Mutating an antibody Fv against a HicA family toxin

The target was a bacterial addiction module toxin of the HicA family.

Target sequence: MTYTELTRKLRALGCEFMRPSRGSHEIWHNPRVNKSAAIPHHSGDIPKGTLHVILKQLKISREQIEKA

Starting Fv, numbered sequentially along each chain: VH: QVQLQQSGPRLVRPSQTLSLTCAISGDSISNIDDRWSWIRQSPSRGLEWLGRTFYVSKWINDYAVSVKSRITVNPDTSRNQFTLQLNSVTPEDTALYYCARRDRPLPSPAFDYWGQGTLVTVSS VL: QSALTQPASVSGSPGQSITISCTGTSSDVDIIDTITWYQQHPDKAPKVLLYYVSRRASGVSSRFSGSKSGNTASLTISGLQAEDQADYHCSSFAGGGYWVFGGGTKLTVL

Co-folded model of the target and the binder:
């Protein structure tokens, strides 16, 4: 899953960009649960381990992100 | 050009409901990138964000803790507008009320379009 | 009490530089790094000047600049002009979809 795919799906689930962070990272926020995660913004697929951590931090299930 | 046009009564009695409408032109209220807010301004409190409504796959609302027990923000897609209802008002709710958009301001967190403002007085 | 504190007023003479502070009650990076500055002339809605501390909005003069140190953000106006006389507000994302504003600062150009 690329940055573009992930962030499009996160927006559909009500998450939003909040601010820039270190390097290529961006802080994204889930206002429903008041949780945030750092998302790397670069080309290519996000590593599956990194994606797993992002979704856990945002309190988003695999089912939610797949259906989005 | 995006425009936000406000309407509603300017005098409300204590204990009644304050109701304001914000009509949108040049943009769709259901645009997935947009967030539609109510903000008020008074000499004693300055600018105060009250709440918002927005559409992604469903309508979502967020409300400031200070008013969350009394506030409702409702979208009306057929008229391309959204409303503020603030219940059980007191004179402390006297303020200049604005509607505002935060557009896909990636990466900007700013409110870029504002309505003209409506001064609402809560008085006997 | 606001989560963002601004001086009630500042003043300066034409051609001088002035600075308006906006101090958070918390050292939370999300509060300071999301600081946005608005200019508001009488009887008008606020207009964005800077966002993310120091990034200028489109069409805003380079006379307006922003910085931060610790939990304080600063707006600096150089080459002060009569039309800079206005109210200035800082704001920040406060989590959960919330936005907070400072109390505002009235700038008088002498």
């Amino acid at each position: 899953m690329t940055y573009t795919e992930l962030t499009r799906k996160l927006r559909a689930l009500g998450c939003e960009f909040m601010r820039p962070s270190r390097g290529s990272h961006e802080i994204w926020h889930n206002p429903r649960v008041n949780k945030s995660a750092a998302i790397p913004h670069h080309s290519g697929d996000i590593p599956k381990g990194t994606l797993h951590v992002i979704l856990k931090q945002l309190k988003i299930s695999r089912e939610q992100i797949e259906k989005a | 050009q995006v425009q936000l046009q406000q309407s509603g009564p300017r005098l409300v009695r204590p204990s009644q409901t304050l109701s304001l409408t914000c009509a949108i032109s040049g943009d769709s209220i259901s645009n997935i990138d947009d967030r539609w807010s109510w903000i008020r301004q008074s000499p004693s409190r300055g600018l105060e964000w009250l709440g918002r409504t927005f559409y992604v796959s469903k309508w979502i609302n967020d409300y400031a803790v200070s008013v969350k027990s009394r506030i409702t923000v409702n979208p009306d897609t057929s008229r391309n507008q959204f409303t503020l209802q603030l219940n059980s008002v007191t004179p402390e709710d006297t303020a200049l009320y604005y509607c505002a958009r935060r557009d896909r301001p990636l990466p900007s967190p700013a409110f870029d379009y504002w309505g003209q403002g409506t001064l609402v007085t809560v008085s006997s | 009490q606001s989560a963002l504190t601004q001086p009630a007023s500042v003043s300066g003479s034409p051609g001088q530089s002035i600075t308006i502070s906006c101090t958070g009650t918390s050292s939370d990076v999300d509060i300071i790094d999301t600081i946005t500055w608005y200019q508001q002339h009488p009887d008008k809605a606020p207009k964005v000047l800077l966002y993310y501390v120091s990034r200028r909005a489109s069409g805003v003069s380079s006379r307006f600049s922003g910085s931060k140190s610790g939990n304080t953000a600063s707006l600096t106006i150089s080459g002060l002009q009569a039309e800079d006389q206005a109210d200035y507000h800082c704001s920040s994302f406060a989590g959960g979809g919330y936005w907070v504003f400072g109390g505002g600062t009235k700038l008088t150009v002498l």

All structures and effects described here were computed, and binding was never measured.

1. The first mutant was VL R55Y in CDR-L2, where Arg55 only grazed target Pro20. The predicted verdict was essentially unchanged binding. Tyr55 found no lasting contact, although VL Asp33 gained packing against target Arg19. The position was probably too peripheral for this swap to matter, and the starting design remained the template.

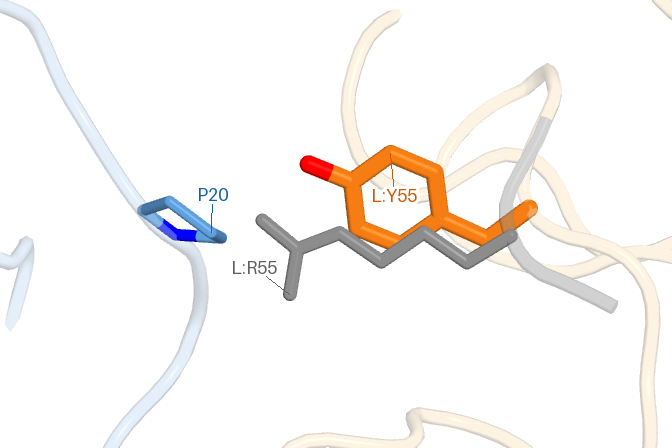
VL R55Y near target Pro20, with the old side chain in gray, the new one in orange and the target in blue. Throughout, dashed lines are the polar contacts of just the one model drawn; the text follows the consensus of the predictions, so the two can differ.

2. VH V56A/VL G97E shortened a CDR-H2 valine that lay against target Arg11 and Ala12, and replaced a CDR-L3 glycine that brushed target His29 and Pro31. When the pair was tried, modelled binding dropped, and the template was kept. The mutant could not be placed reliably on the target. Lost nonpolar surface, a charged side chain in place of glycine, or both may have been responsible.

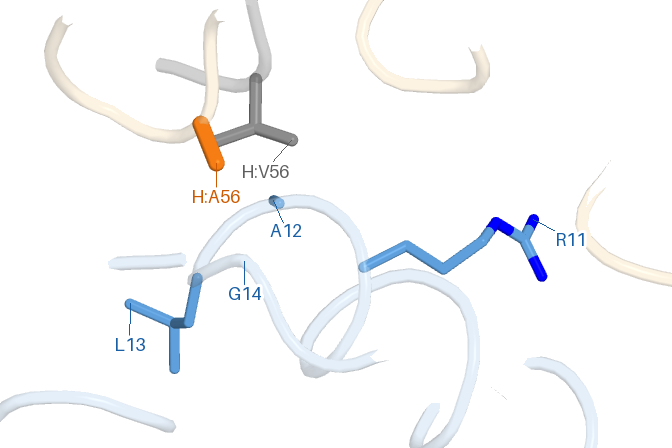
VH V56A with target Arg11, Ala12, Leu13 and Gly14.

3. VH L106E/VL Y52L altered two contacts with one target strand. Leu106 in CDR-H3 rested on target Phe17, while Tyr52 in CDR-L2 hydrogen-bonded to the backbone of target Met18 and lay against Arg19 and Pro20. This mutant was expected to bind less tightly than the template and was set aside. No dependable pose emerged. Glutamate is a poor partner for a phenyl ring and leucine lacks tyrosine's hydroxyl, so either mutation could have contributed.

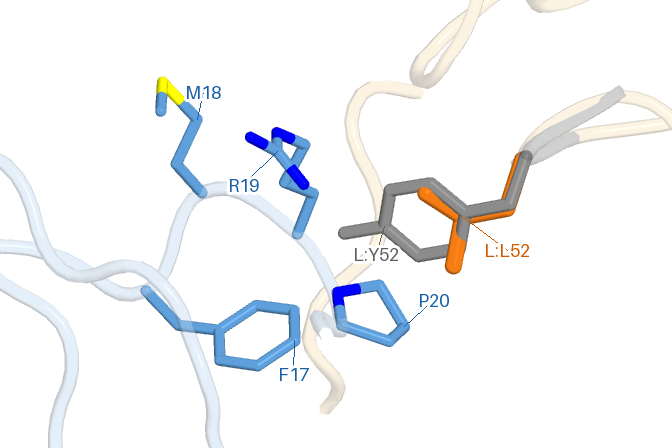
VL Y52L laid onto the template's pose, with target Phe17, Met18, Arg19 and Pro20.

4. VH F54Y/P105G added a hydroxyl to Phe54 in CDR-H2, which skimmed target Gly14, and removed a CDR-H3 proline with no consistent target contact. With these mutations, the Fv was predicted to bind better, and it became the template. Tyr54 touched target Gly14 and Pro31 only lightly. VH Val56 lost its packing on target Arg11 and Ala12, and VH Ser57 its hydrogen bond to the Ala12 backbone. These contacts did not explain the gain, and neither mutation could be credited alone.

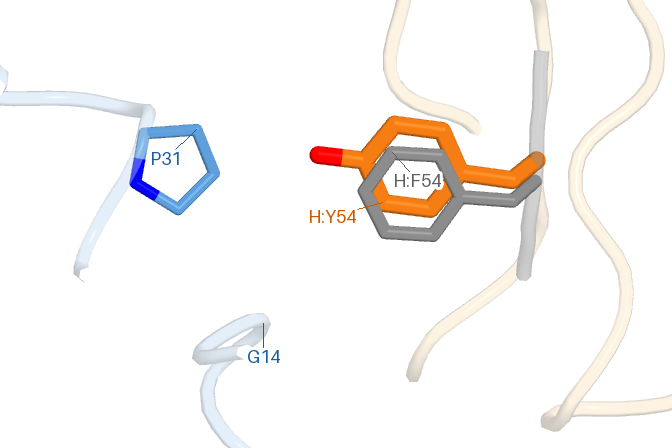
VH F54Y with target Gly14 and Pro31.

5. VH I60Y enlarged a CDR-H2 residue that scarcely reached target Arg32. The computed verdict was little change in binding, so the template stayed. Tyr60 settled against Arg32, and VH Ser57 regained its bond to the target Ala12 backbone. Aromatic rings pair well with arginine's flat guanidinium group, but here the contact apparently added little.

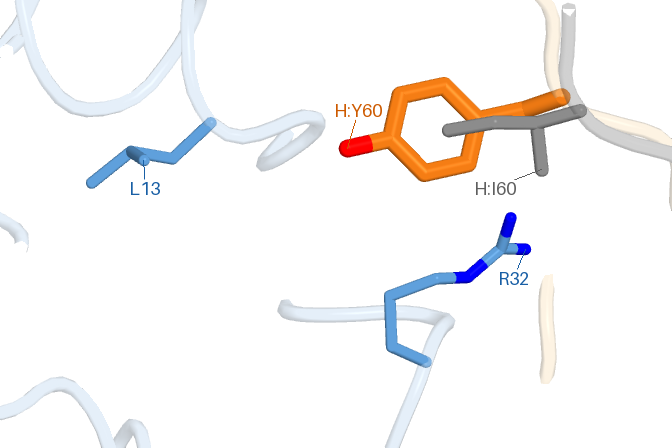
VH I60Y with target Leu13 and Arg32.

6. VL G97L put a branched side chain on the CDR-L3 glycine at the fringe of target His29 and Pro31. Binding fell sharply, according to the model, and the mutation was discarded. There was no trustworthy pose to inspect. As with the earlier mutant carrying glutamate here, the loop may have needed glycine's small size or backbone freedom.

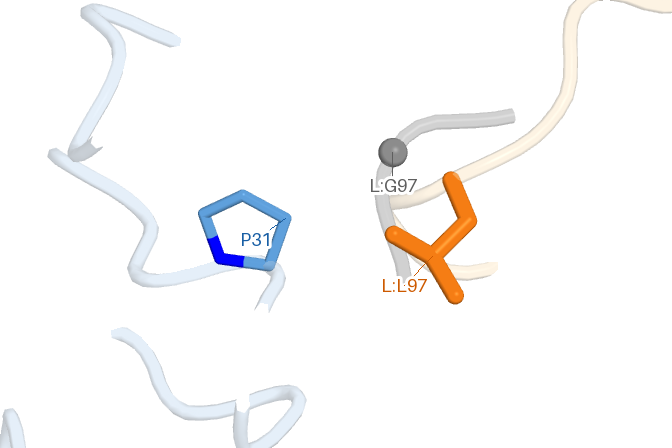
VL G97L with target Pro31.

7. VL D33Y/G96Q changed Asp33 in CDR-L1, which leaned on target Arg19 and formed a salt bridge with it, and Gly96 in CDR-L3, whose backbone hydrogen-bonded to target His29 and Asn34. The mutant was expected to bind far less tightly than the template, which was retained. Its placement was uncertain. Removing a charge partner of Arg19 was a plausible cause, but the glutamine's effect could not be separated.

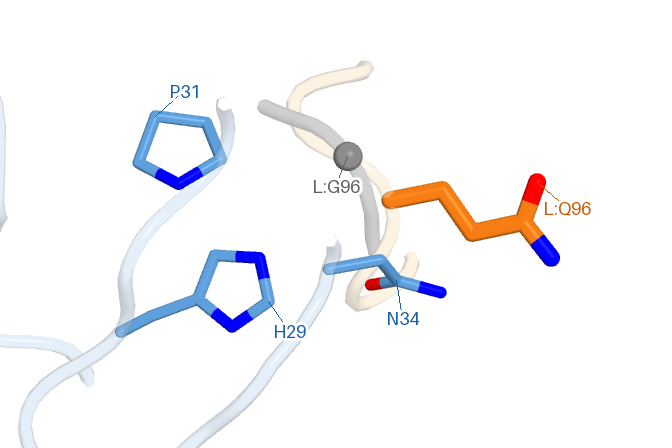
VL G96Q with target His29, Pro31 and Asn34.

8. VL D30E/T34S made two conservative changes in CDR-L1. Asp30 touched target Met18 and formed a salt bridge with Arg19, against which Thr34 also packed. With both made, the Fv was predicted to bind much worse, and neither was kept. Glu30 preserved the salt bridge but shifted its packing from Met18 to Arg19, while Ser34 hardly reached either. This suggested that the patch depended on exact fit as well as charge.

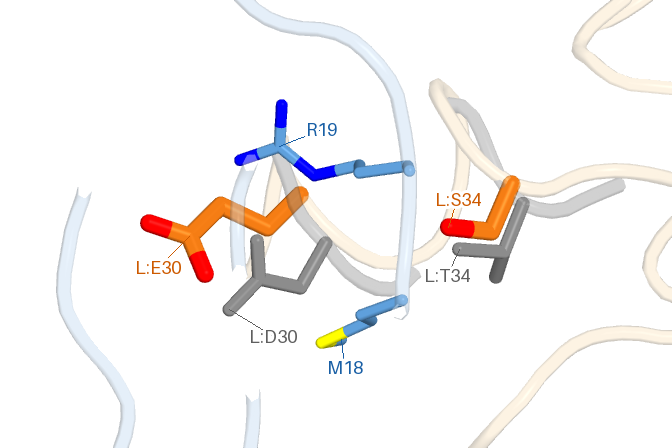
VL D30E/T34S with target Met18 and Arg19.

9. VL Y98R replaced a CDR-L3 tyrosine that had no stable contact with the target. The predicted verdict was improved binding, and the mutant became the template. Arg98 made no stable contact either, but VL Val29 now packed against target Arg19. The benefit was probably indirect, perhaps through a change in how the VL loops sat together.

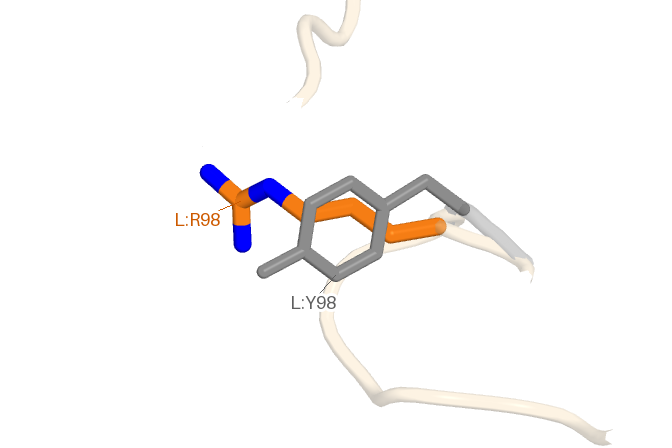
VL Y98R, with no target residue near enough to be drawn.

10. VL V29S exchanged that CDR-L1 valine beside target Arg19 for a small polar residue. When it was tried, modelled binding held about steady, and the template was unchanged. Ser29 kept only a glancing contact with Arg19. The valine's packing therefore seemed dispensable, and was unlikely to account for the preceding gain alone.

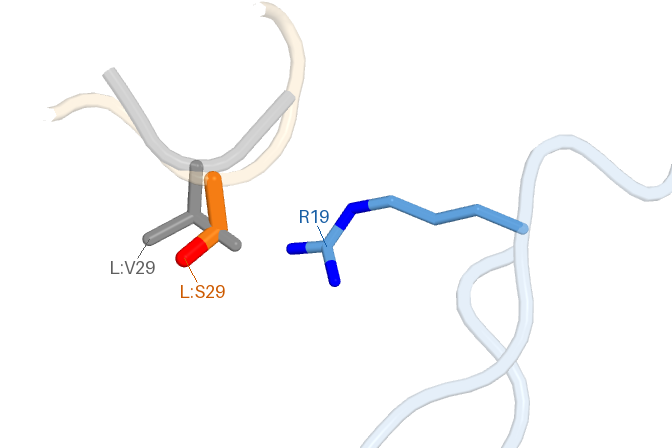
VL V29S with target Arg19.

11. VH R102T removed a CDR-H3 arginine that formed a salt bridge with target Glu16. The mutant was expected to bind about as well as the template and was not adopted. Thr102 had no lasting contact, but VH Ile32 gained packing on target Ala12. VH Arg104 also lost its close approach to the like-charged target Arg11 and moved its hydrogen bond from the backbone of target Cys15 to that of Phe17. These adjustments may have offset the lost bridge.

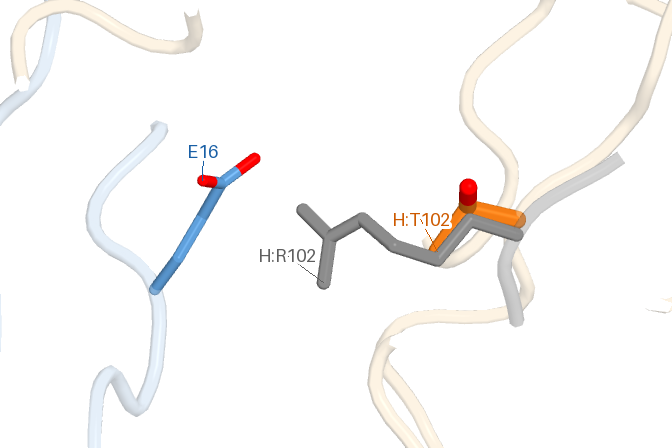
VH R102T with target Glu16.

12. VL D30N/G96A neutralized the aspartate contacting target Met18 and Arg19, and added a methyl group to the glycine bonded to target His29 and Asn34. With these changes, the Fv was predicted to bind about equally well, so the template stood. Asn30 still lay against Met18 and now hydrogen-bonded to Arg19. Ala96 kept both backbone bonds and added packing on Asn34. At position 30, a polar group of aspartate's length seemed sufficient, at least in this pairing.

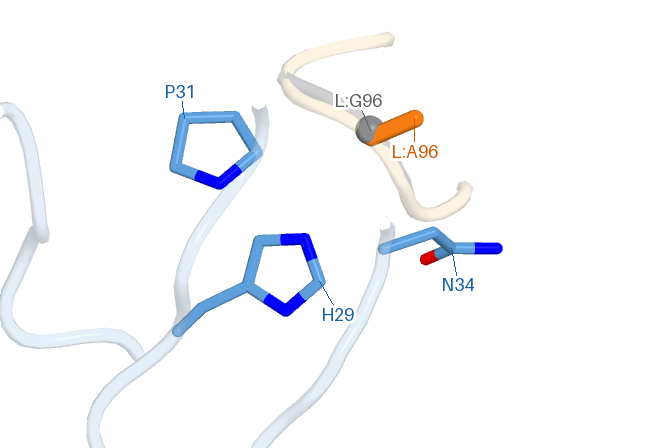
VL G96A with target His29, Pro31 and Asn34.

13. VH R102Y/VL G95H placed rings at the arginine paired with target Glu16 and at a CDR-L3 glycine lightly touching target His29 and Asn34. The computed verdict was greatly reduced binding, and the pair was dropped. No reliable complex was obtained. Because threonine had been tolerated at VH 102, crowding by one or both rings seemed likelier than the lost salt bridge alone.

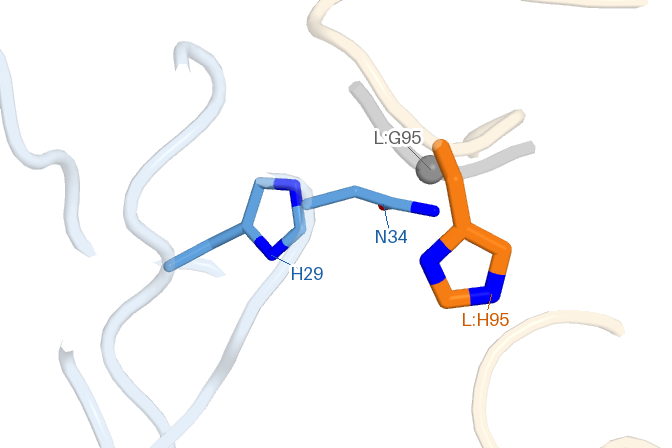
VL G95H with target His29 and Asn34.

14. VL G96D introduced an acid where glycine's backbone bonded to target His29 and Asn34. Once it was tried, modelled binding dropped steeply, and the template was kept. Yet Asp96 held both bonds and packed against Asn34, as alanine had, and VH Ile32 gained contact with target Ala12. The contacts left the loss unexplained, though a carboxylate may have been costly to accommodate here.

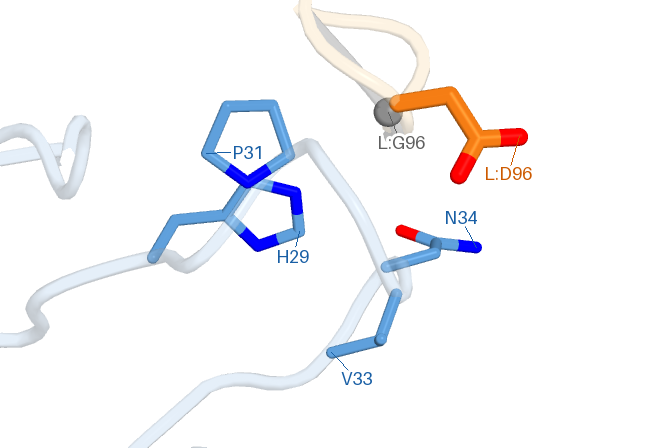
VL G96D with target His29, Pro31, Val33 and Asn34.

15. VH V56F/R104K changed Val56 in CDR-H2, by now resting on target Gly14, and Arg104 in CDR-H3. That arginine packed against target Glu16 and the like-charged Arg11, and hydrogen-bonded to the Cys15 backbone. The mutant was expected to bind far less tightly than the template and was rejected. Phe56 spread across target Arg11 to Gly14, and Lys104 formed a salt bridge with Glu16 and a bond to the target Phe17 backbone, while VL Val29 left target Arg19. Despite the added contacts, either mutation may have disturbed the overall fit.

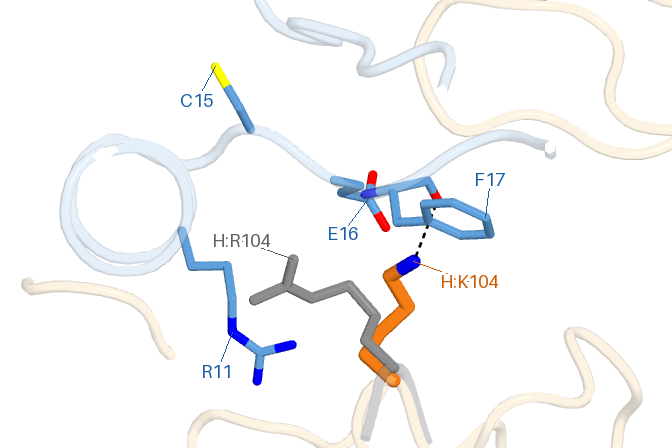
VH R104K with target Arg11, Cys15, Glu16 and Phe17.

16. VH I60Y/R104V revisited Ile60, which now lay against target Arg32, and the arginine beside target Arg11, Cys15 and Glu16. With both mutations, the Fv was predicted to bind better, and it became the template. Tyr60 packed against Arg32 and Val104 against Glu16, although VH Arg52 came close to the like-charged Arg32. Valine gave up the Cys15 bond but removed a positive charge from the vicinity of Arg11, which may have helped. I60Y alone had changed little, but in an earlier template, so its share remained uncertain.

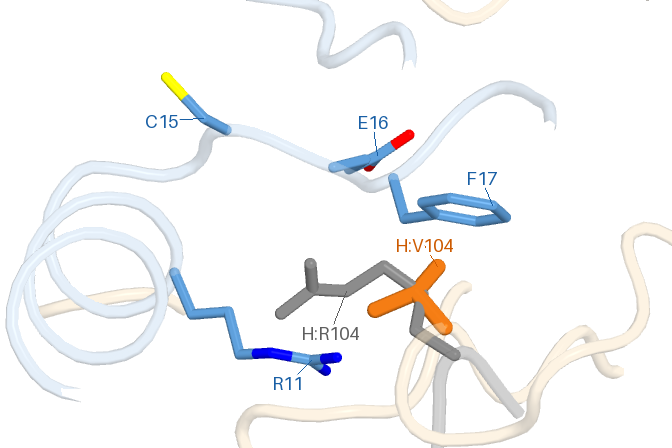
VH R104V with target Arg11, Cys15, Glu16 and Phe17.

17. VH R35N shortened a CDR-H1 arginine that both packed against target Glu16 and formed a salt bridge with it. The predicted verdict was reduced binding, so Arg35 stayed. Asn35 scarcely reached Glu16. VH Val56, VH Val104 and VL Val29 also lost their packing on target Gly14, Glu16 and Arg19, respectively. The long, charged side chain probably helped to seat the wider interface.

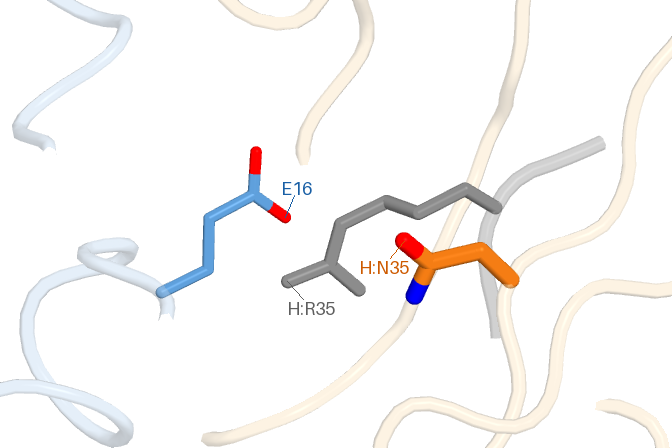
VH R35N with target Glu16.

18. VL G96R put a long, basic side chain on the CDR-L3 glycine bonded to target His29 and Asn34. Binding held roughly steady, according to the model, and the template was retained. Arg96 preserved both backbone bonds and lay against Asn34, while VH Pro107 gained contact with target Phe17. With both alanine and arginine tolerated, aspartate's penalty seemed to reflect negative charge more than size.

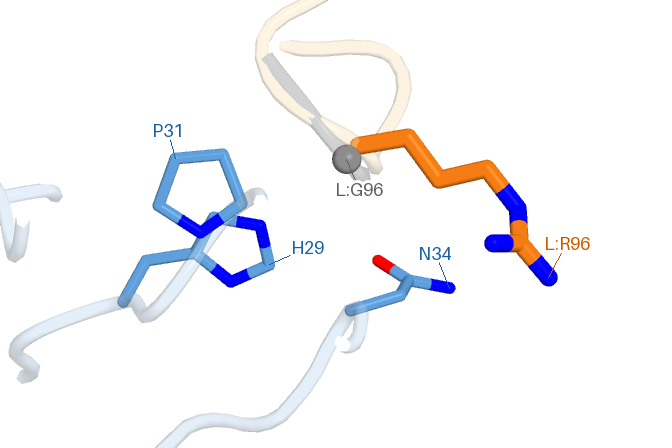
VL G96R with target His29, Pro31 and Asn34.

The best design was mutant 16, which carried VH F54Y/I60Y/R104V/P105G and VL Y98R. It was predicted to bind far better than the starting Fv, with a confidently modelled interface.

Final Fv: VH: QVQLQQSGPRLVRPSQTLSLTCAISGDSISNIDDRWSWIRQSPSRGLEWLGRTYYVSKWYNDYAVSVKSRITVNPDTSRNQFTLQLNSVTPEDTALYYCARRDVGLPSPAFDYWGQGTLVTVSS VL: QSALTQPASVSGSPGQSITISCTGTSSDVDIIDTITWYQQHPDKAPKVLLYYVSRRASGVSSRFSGSKSGNTASLTISGLQAEDQADYHCSSFAGGGRWVFGGGTKLTVL

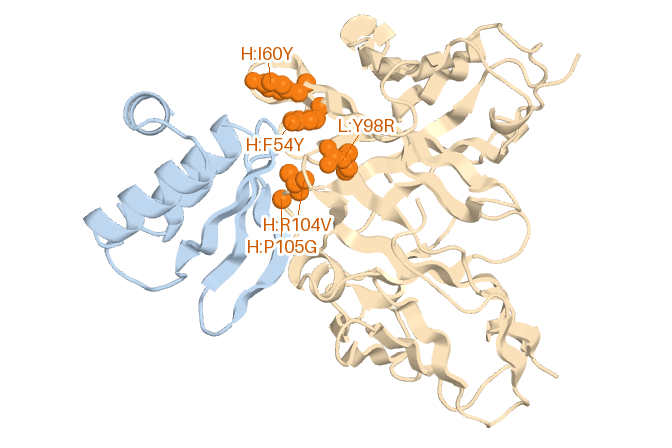
The final complex, with the target in pale blue, the Fv in pale orange and side chains that differ from the start as orange spheres.

The predictions favored a binder that matched both the charge and the shape of the target strand from Glu16 to Pro20. Target Glu16 was met by VH Arg35, Arg52 and Arg102, with Arg35 appearing important and Arg102 replaceable by threonine. Uncharged VH Val104 packed alongside. Target Arg19 was held by the short acids VL Asp30 and Asp33, supported by VL Thr34. Aromatic rings covered the strand, with VL Tyr52 spanning target Phe17 to Pro20 and bonding to the Met18 backbone, and VL Phe93 lying on target Met18 and His29.

Around that core, the preferred design met target Arg32 with a hydrogen bond from VH Tyr54, the ring of VH Tyr60 and a salt bridge from framework VH Asp62. It kept valine at VH 56 against target Ala12 and Gly14, and used the backbone at VL 96 to engage target His29 and Asn34. Arginine was favored at VL 98 even without direct contact.

The predictions most clearly disfavored an acid at VL 96, bulk at VL 97 and loss of VH Arg35. Paired mutations also cautioned, less conclusively, against resizing VH Val56 or the VL residues around target Arg19, placing an acid against target Phe17, and adding rings at VH 102 or VL 95.